# A nanobody interface on an Oceanirhabdus L7Ae family protein

The nanobody covered a patch of helices, strand and loops, with both charged and hydrophobic side chains, on a ribosomal L7Ae/L30e/S12e/Gadd45 family protein from Oceanirhabdus.

Target sequence: MNKFYNLIGMAKKAGKVSVGYNKCEEAILVNRSSLIITSEELSQNSLKKFKNSCEKHNVKMILNASSEELRRLLGKDKMIKVVSIDNKGFARKLWELWQEDIKCGGDHIDKN

Starting nanobody: EVQLVESGGGLVQAGGSLRLSCVASGIELDDFLHAWYRQPPGNERDWVATIYYGETDYADSVKGRFTVSRDNAKNTLYLQMNSLEPEDTATYYCWDAYRRIWGQGTLVTVSS

Here is the predicted structure of the unmutated complex.
Amino acid sequence: MNKFYNLIGMAKKAGKVSVGYNKCEEAILVNRSSLIITSEELSQNSLKKFKNSCEKHNVKMILNASSEELRRLLGKDKMIKVVSIDNKGFARKLWELWQEDIKCGGDHIDKN
Amino acid sequence: EVQLVESGGGLVQAGGSLRLSCVASGIELDDFLHAWYRQPPGNERDWVATIYYGETDYADSVKGRFTVSRDNAKNTLYLQMNSLEPEDTATYYCWDAYRRIWGQGTLVTVSS
């Protein structure tokens, strides 16, 4: 899983990450978003709203990512509840890494 | 609170078929990622299949023989297992990725 969060950090350095509710919603609505990642801190109501927007715009979602790791990598003092990956290449790799974690028995596997 | 309950396991001859069910209670199934895993006797839990909306993916060892599906009206996740082999012997578990909950498991034994 460290590879997953490290790749988010690389996407940020490339200017391909939107952070926070409003920026992520905008990225979806203007078809800039390629992947939405929500943390365990995102409310059920906000999750419903992002689910609806992502369905309408054919954007995949990854749920329950670590808010602590997102905050550490994205350099914010605030709790980060949602990010948008605004690049198809990064989004595809992040989806693959998340799927690999699932394929390794459903446990979170923290491999470097 | 929320439970996933597998059923449909049993003893079957090699070449046979079984259909496993995973019924959700306390929640409605959604279109987010759900999965089937299996744990052969004395071994680690292995990924079998995922479903995310209408997209499916399978472990190489079961591809072409197993089919995952979801019926949200019946609140049930299915695994159709055809052309069963002795190596398919395992306890099968369903998994809800959003809520990170496991079912109790149902035992499948495939005899020669």

All structures and effects described here came from computational prediction, and none was measured. Each trial was compared with the parent, the best design up to that point. Numbering is sequential along each chain, not by an antibody scheme, and residues belong to the binder unless assigned to the target.

## The CDR2 edge and the flank of CDR3

The first trial made Y53F in CDR2, where the tyrosine lay against target E55. The variant's affinity was estimated to be lower than the parent's. Phenylalanine kept that contact, so the hydroxyl seemed to matter for a reason the contacts did not reveal.

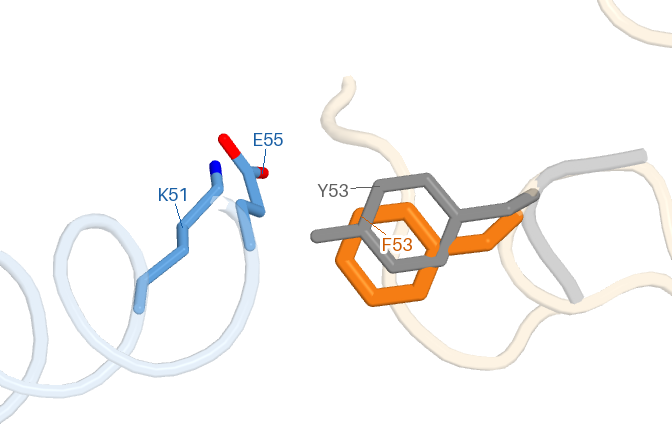
Y53F beside target K51 and E55, with the old side chain gray, the new one orange and target residues blue. Throughout, dashed lines are the polar contacts of just the one model drawn; some don't hold up in repeat predictions, and the text doesn't count them.

R100S shortened a CDR3 arginine that grazed target N64 and W98. With serine in place, the binder was predicted to fall far short of the parent. It could not be placed reliably on the target, a larger effect than such light contacts explained.

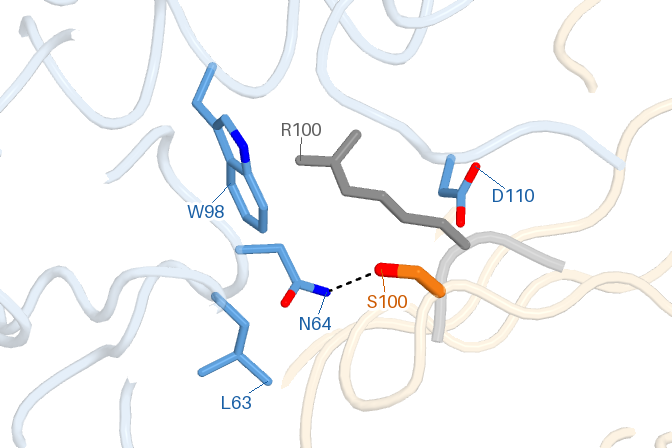
R100S with target L63, N64, W98 and D110.

G54E added a side chain at a CDR2 position without persistent target contact. The swap gave a stronger predicted binder, which became the parent. E54 made no lasting contact either, but salt bridges formed from D31 to target K51 and from R100 to target D110, while W102 met target I109. The benefit was presumably indirect.

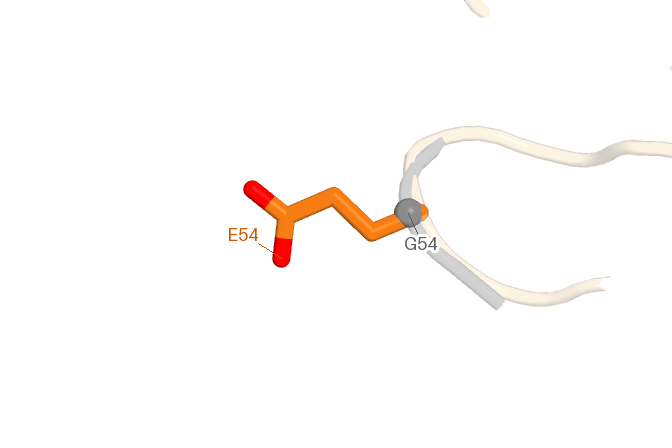
G54E, with no target residue near enough to draw.

R100Q replaced the arginine, which now paired with target D110 and hydrogen-bonded to the backbone of target N64. Estimated affinity was far below the parent's. Glutamine only brushed target N64 and H108, and W102 lost a hydrogen bond to the backbone of target D110. Arginine's long, guanidinium-tipped side chain may have helped organize this region.

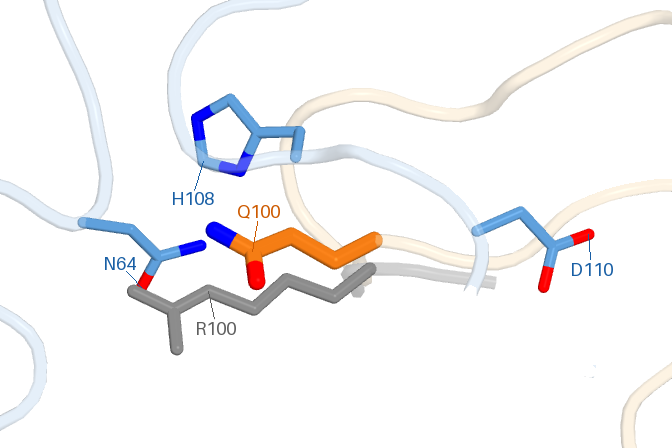
R100Q with target N64, H108 and D110.

D57L changed a CDR2 aspartate that formed a salt bridge with target K103. With leucine there, the modelled binder greatly underperformed the parent. L57 rested against target Q99 instead, and D31 lost its bridge to target K51. Nonpolar contact probably could not replace the charge pair.

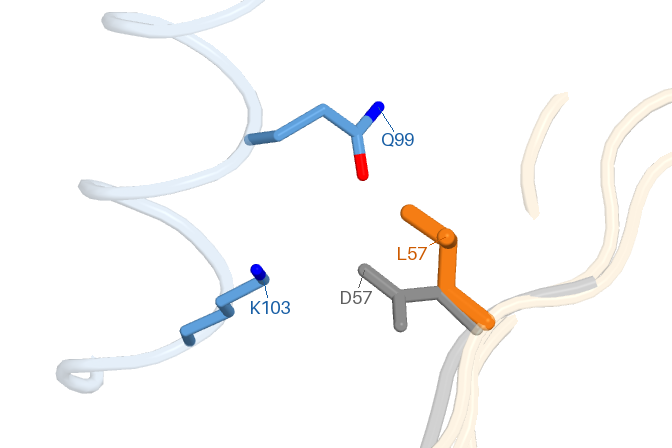
D57L with target Q99 and K103.

## CDR1 and the aromatic contacts

D31N, Y98D and R100F were tried together. D31 had paired with target K51, Y98 had covered target L47 and L63, and R100 had engaged target N64 and D110. The combination yielded a far weaker predicted binder with no dependable binding mode. Putting a charge against two leucines was a plausible cause, although no mutation could be singled out.

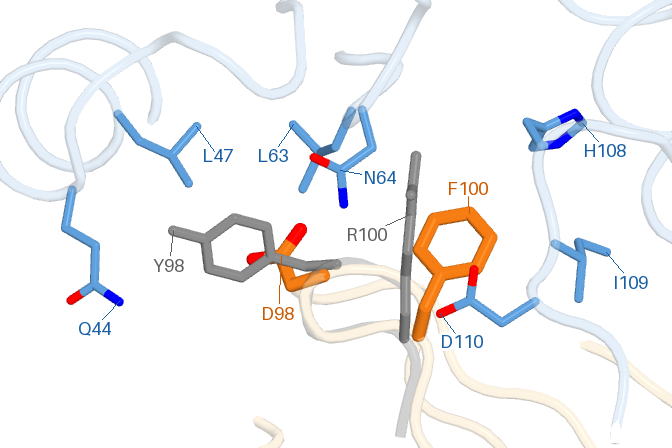
R100F and Y98D laid onto the parent's pose, with target Q44, L47, L63, N64, H108, I109 and D110.

The next trial combined D31N, L33I and Y98V, whose original residues touched target K51, I102 and the L47/L63 pair, respectively. Affinity was estimated to be lower than the parent's. N31 and I33 made only glancing contacts, and V98 reached target L63 alone, although D30 took over the bridge to target K51. Reduced hydrophobic coverage may have contributed.

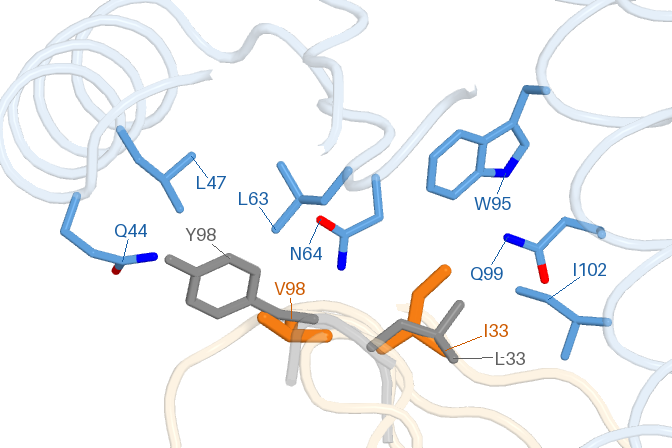
Y98V and L33I with target Q44, L47, L63, N64, W95, Q99 and I102.

E28D shortened a CDR1 acid that had no regular partner on the target. With it in place, the binder was expected to match the parent, which was retained. D28 also stayed free, and the loss of the bridge from D31 to target K51 carried no evident cost.

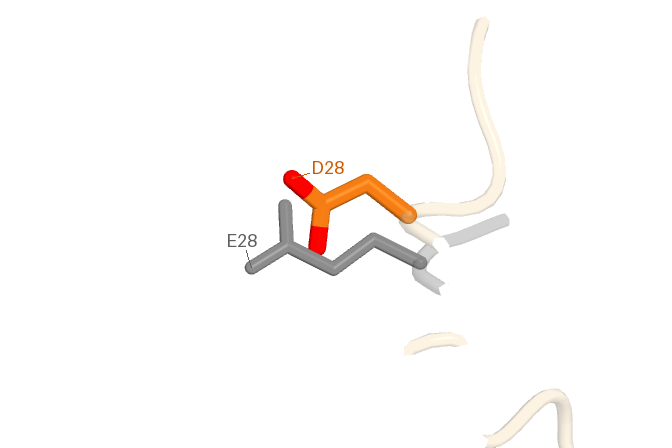
E28D, with no target residue within drawing range.

Y53F, W95I and Y98E altered three aromatics that contacted target E55, I109 and the L47/L63 pair, respectively. These swaps left a much weaker binder in the prediction, and its placement was uncertain. A carboxylate again replaced a ring that covered leucines, but the other mutations could also have been responsible.

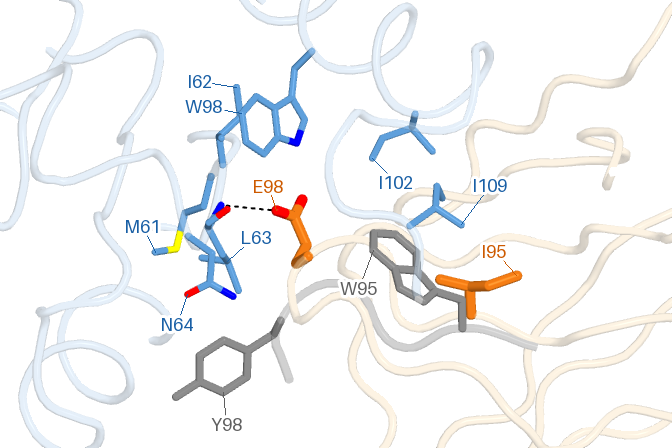
Y98E and W95I with target M61, I62, L63, N64, W98, I102 and I109.

## The surface around target L63 and I102

L29I and D30E changed CDR1 residues without stable target contacts, while the accompanying A97E changed a CDR3 alanine that skimmed target N64. The variant's estimated affinity was far higher than the parent's, and all three mutations were carried forward. I29 remained free and E30 formed a salt bridge with target K51. E97 lay along target L63 and hydrogen-bonded to target W98 and, through its backbone, to target N64. Glutamate probably suited this site by offering both a nonpolar stem and a polar tip.

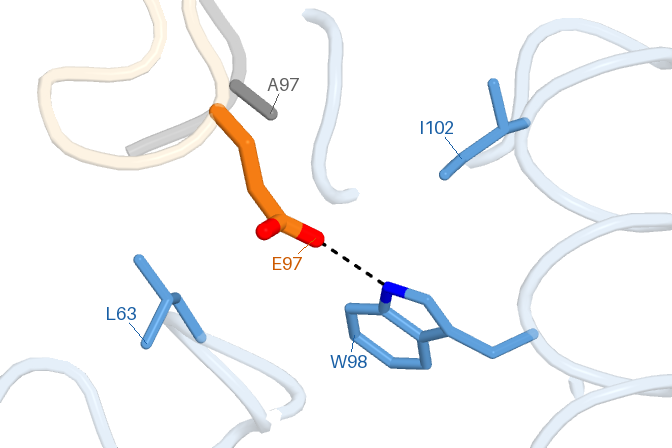
A97E with target L63, W98 and I102.

L33G removed the CDR1 side chain resting on target I102. With glycine in place, the binder was computed to trail the parent by a wide margin. No reliable complex emerged, perhaps because glycine both emptied a hydrophobic contact and loosened the loop.

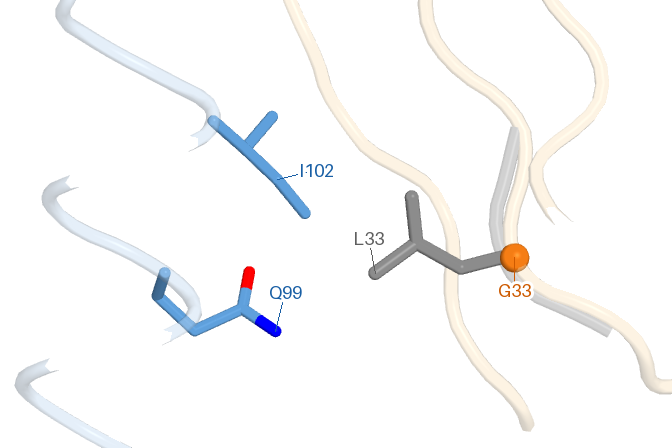
L33G with target Q99 and I102.

E97A reverted only the glutamate that engaged target L63, N64 and W98. Restoring alanine produced a far weaker predicted binder. A97 kept just a faint contact with target N64. Because I29 and E30 were still present, this trial pointed to E97 as a major source of the earlier gain.

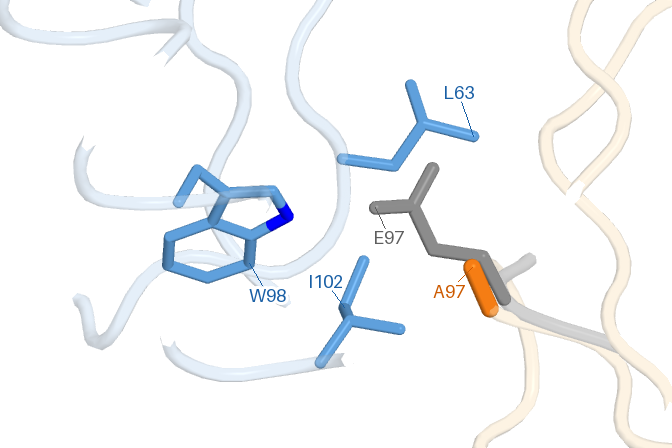
E97A with target L63, W98 and I102.

F32E replaced a CDR1 ring seated against target L47, K51 and L63. Affinity was estimated to be much lower than the parent's. E32 formed a salt bridge with target K51 but left both leucines, suggesting that covering them mattered more than pairing with the lysine.

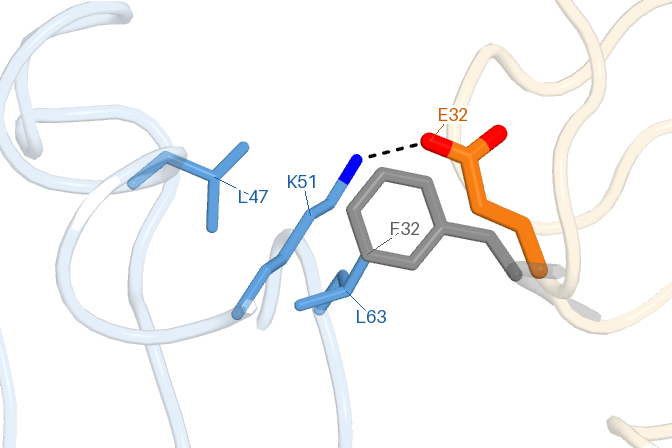
F32E with target L47, K51 and L63.

## CDR3 and its neighbours

Y52W, W95S and Y98T were introduced together. Y52 had contacted target K60, W95 and the M61 backbone, binder W95 had met target H108 and I109, and Y98 had covered target L47 and L63. With all three in place, the binder was predicted to perform far worse than the parent. Its position was unresolved, so crowding at 52 and lost aromatic surface at 95 and 98 remained only possible explanations.

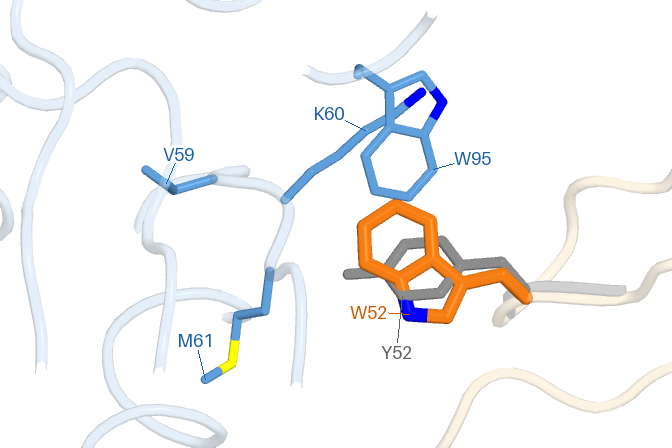
Y52W laid onto the parent's pose, with target V59, K60, M61 and W95.

E97A, Y98F and R100K changed three CDR3 residues that all touched target N64 and between them reached target L47, L63, W98, H108 and K111. The exchanges gave a much weaker computed binder with no trustworthy pose. E97A had been costly alone, so the result said little about the two conservative mutations.

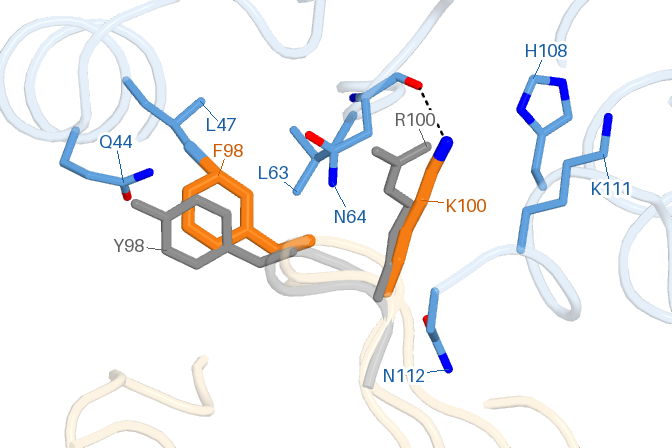
R100K and Y98F with target Q44, L47, L63, N64, H108, K111 and N112.

R99K altered an arginine in marginal contact with target Q44 and N64. The variant's affinity was estimated to be higher, and it became the parent. K99 merely grazed target K111. Elsewhere, D31 settled against target K51 as E30 left it, F32 regained target M61, and W95 lost target H108. The gain may have reflected this rearrangement, since the lysine's own contacts did not explain it.

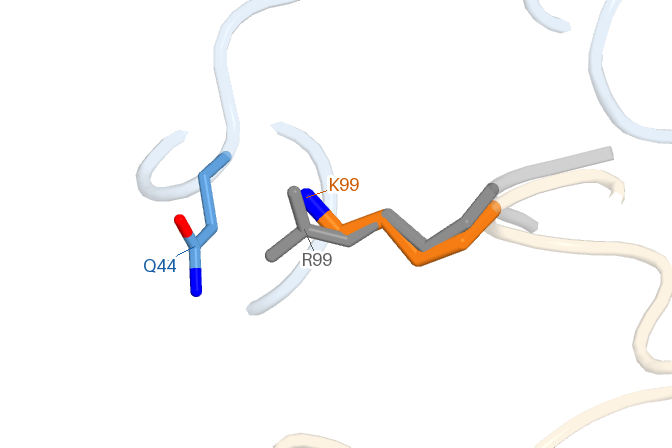
R99K with target Q44.

L33Y, K99Y and R100T replaced residues that touched target I102, K111 (lightly) and N64, respectively. With these mutations, the binder was modelled to lag far behind the parent. Yet Y33 kept target I102 and added target W95 and a hydrogen bond to target Q99, while Y99 brushed target Q44 and T100 met target N64 and K111. These contacts did not account for the decline, although it agreed with the other trials that replaced R100.

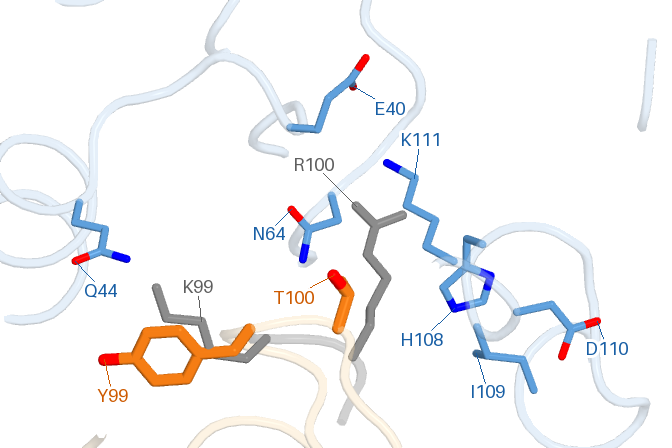
R100T and K99Y with target E40, Q44, N64, H108, I109, D110 and K111.

## The interface as a whole

The best design carried L29I, D30E, G54E, A97E and R99K. Its interface was modelled with confidence, and it was predicted to bind far better than the starting nanobody.

Final nanobody: EVQLVESGGGLVQAGGSLRLSCVASGIEIEDFLHAWYRQPPGNERDWVATIYYEETDYADSVKGRFTVSRDNAKNTLYLQMNSLEPEDTATYYCWDEYKRIWGQGTLVTVSS

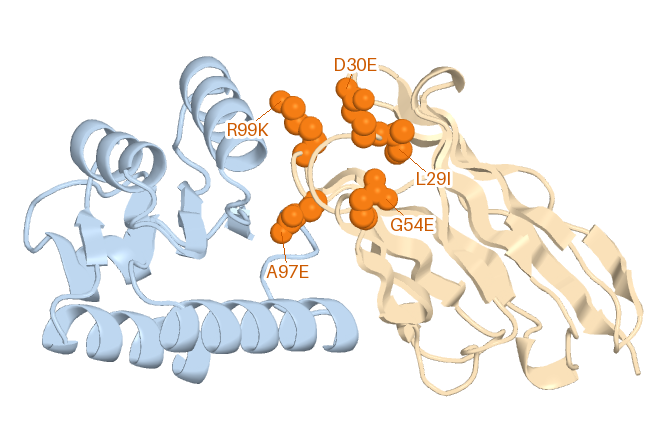
The final complex, with the target pale blue, the binder pale orange and side chains that differ from the start as orange spheres.

The predictions favored hydrophobic coverage supported by specific polar contacts. Aromatic F32 and Y98 covered target L47 and L63, and leucine at 33 met target I102. Glutamate at 97 linked target L63, N64 and W98, aspartate at 57 paired with target K103, and tyrosine was preferred to phenylalanine at 53, beside target E55. Arginine was favored at 100 even though its partners shifted. Y52, W95 and Y98 appeared worth keeping, but were changed only in combinations. At the margins, glutamate at 54 and lysine at 99 helped, probably indirectly. The changes to avoid, according to the predictions, were acids in place of the rings over the target's leucines, removal of the side chain at 33, loss of the acids at 57 and 97, and replacement of R100.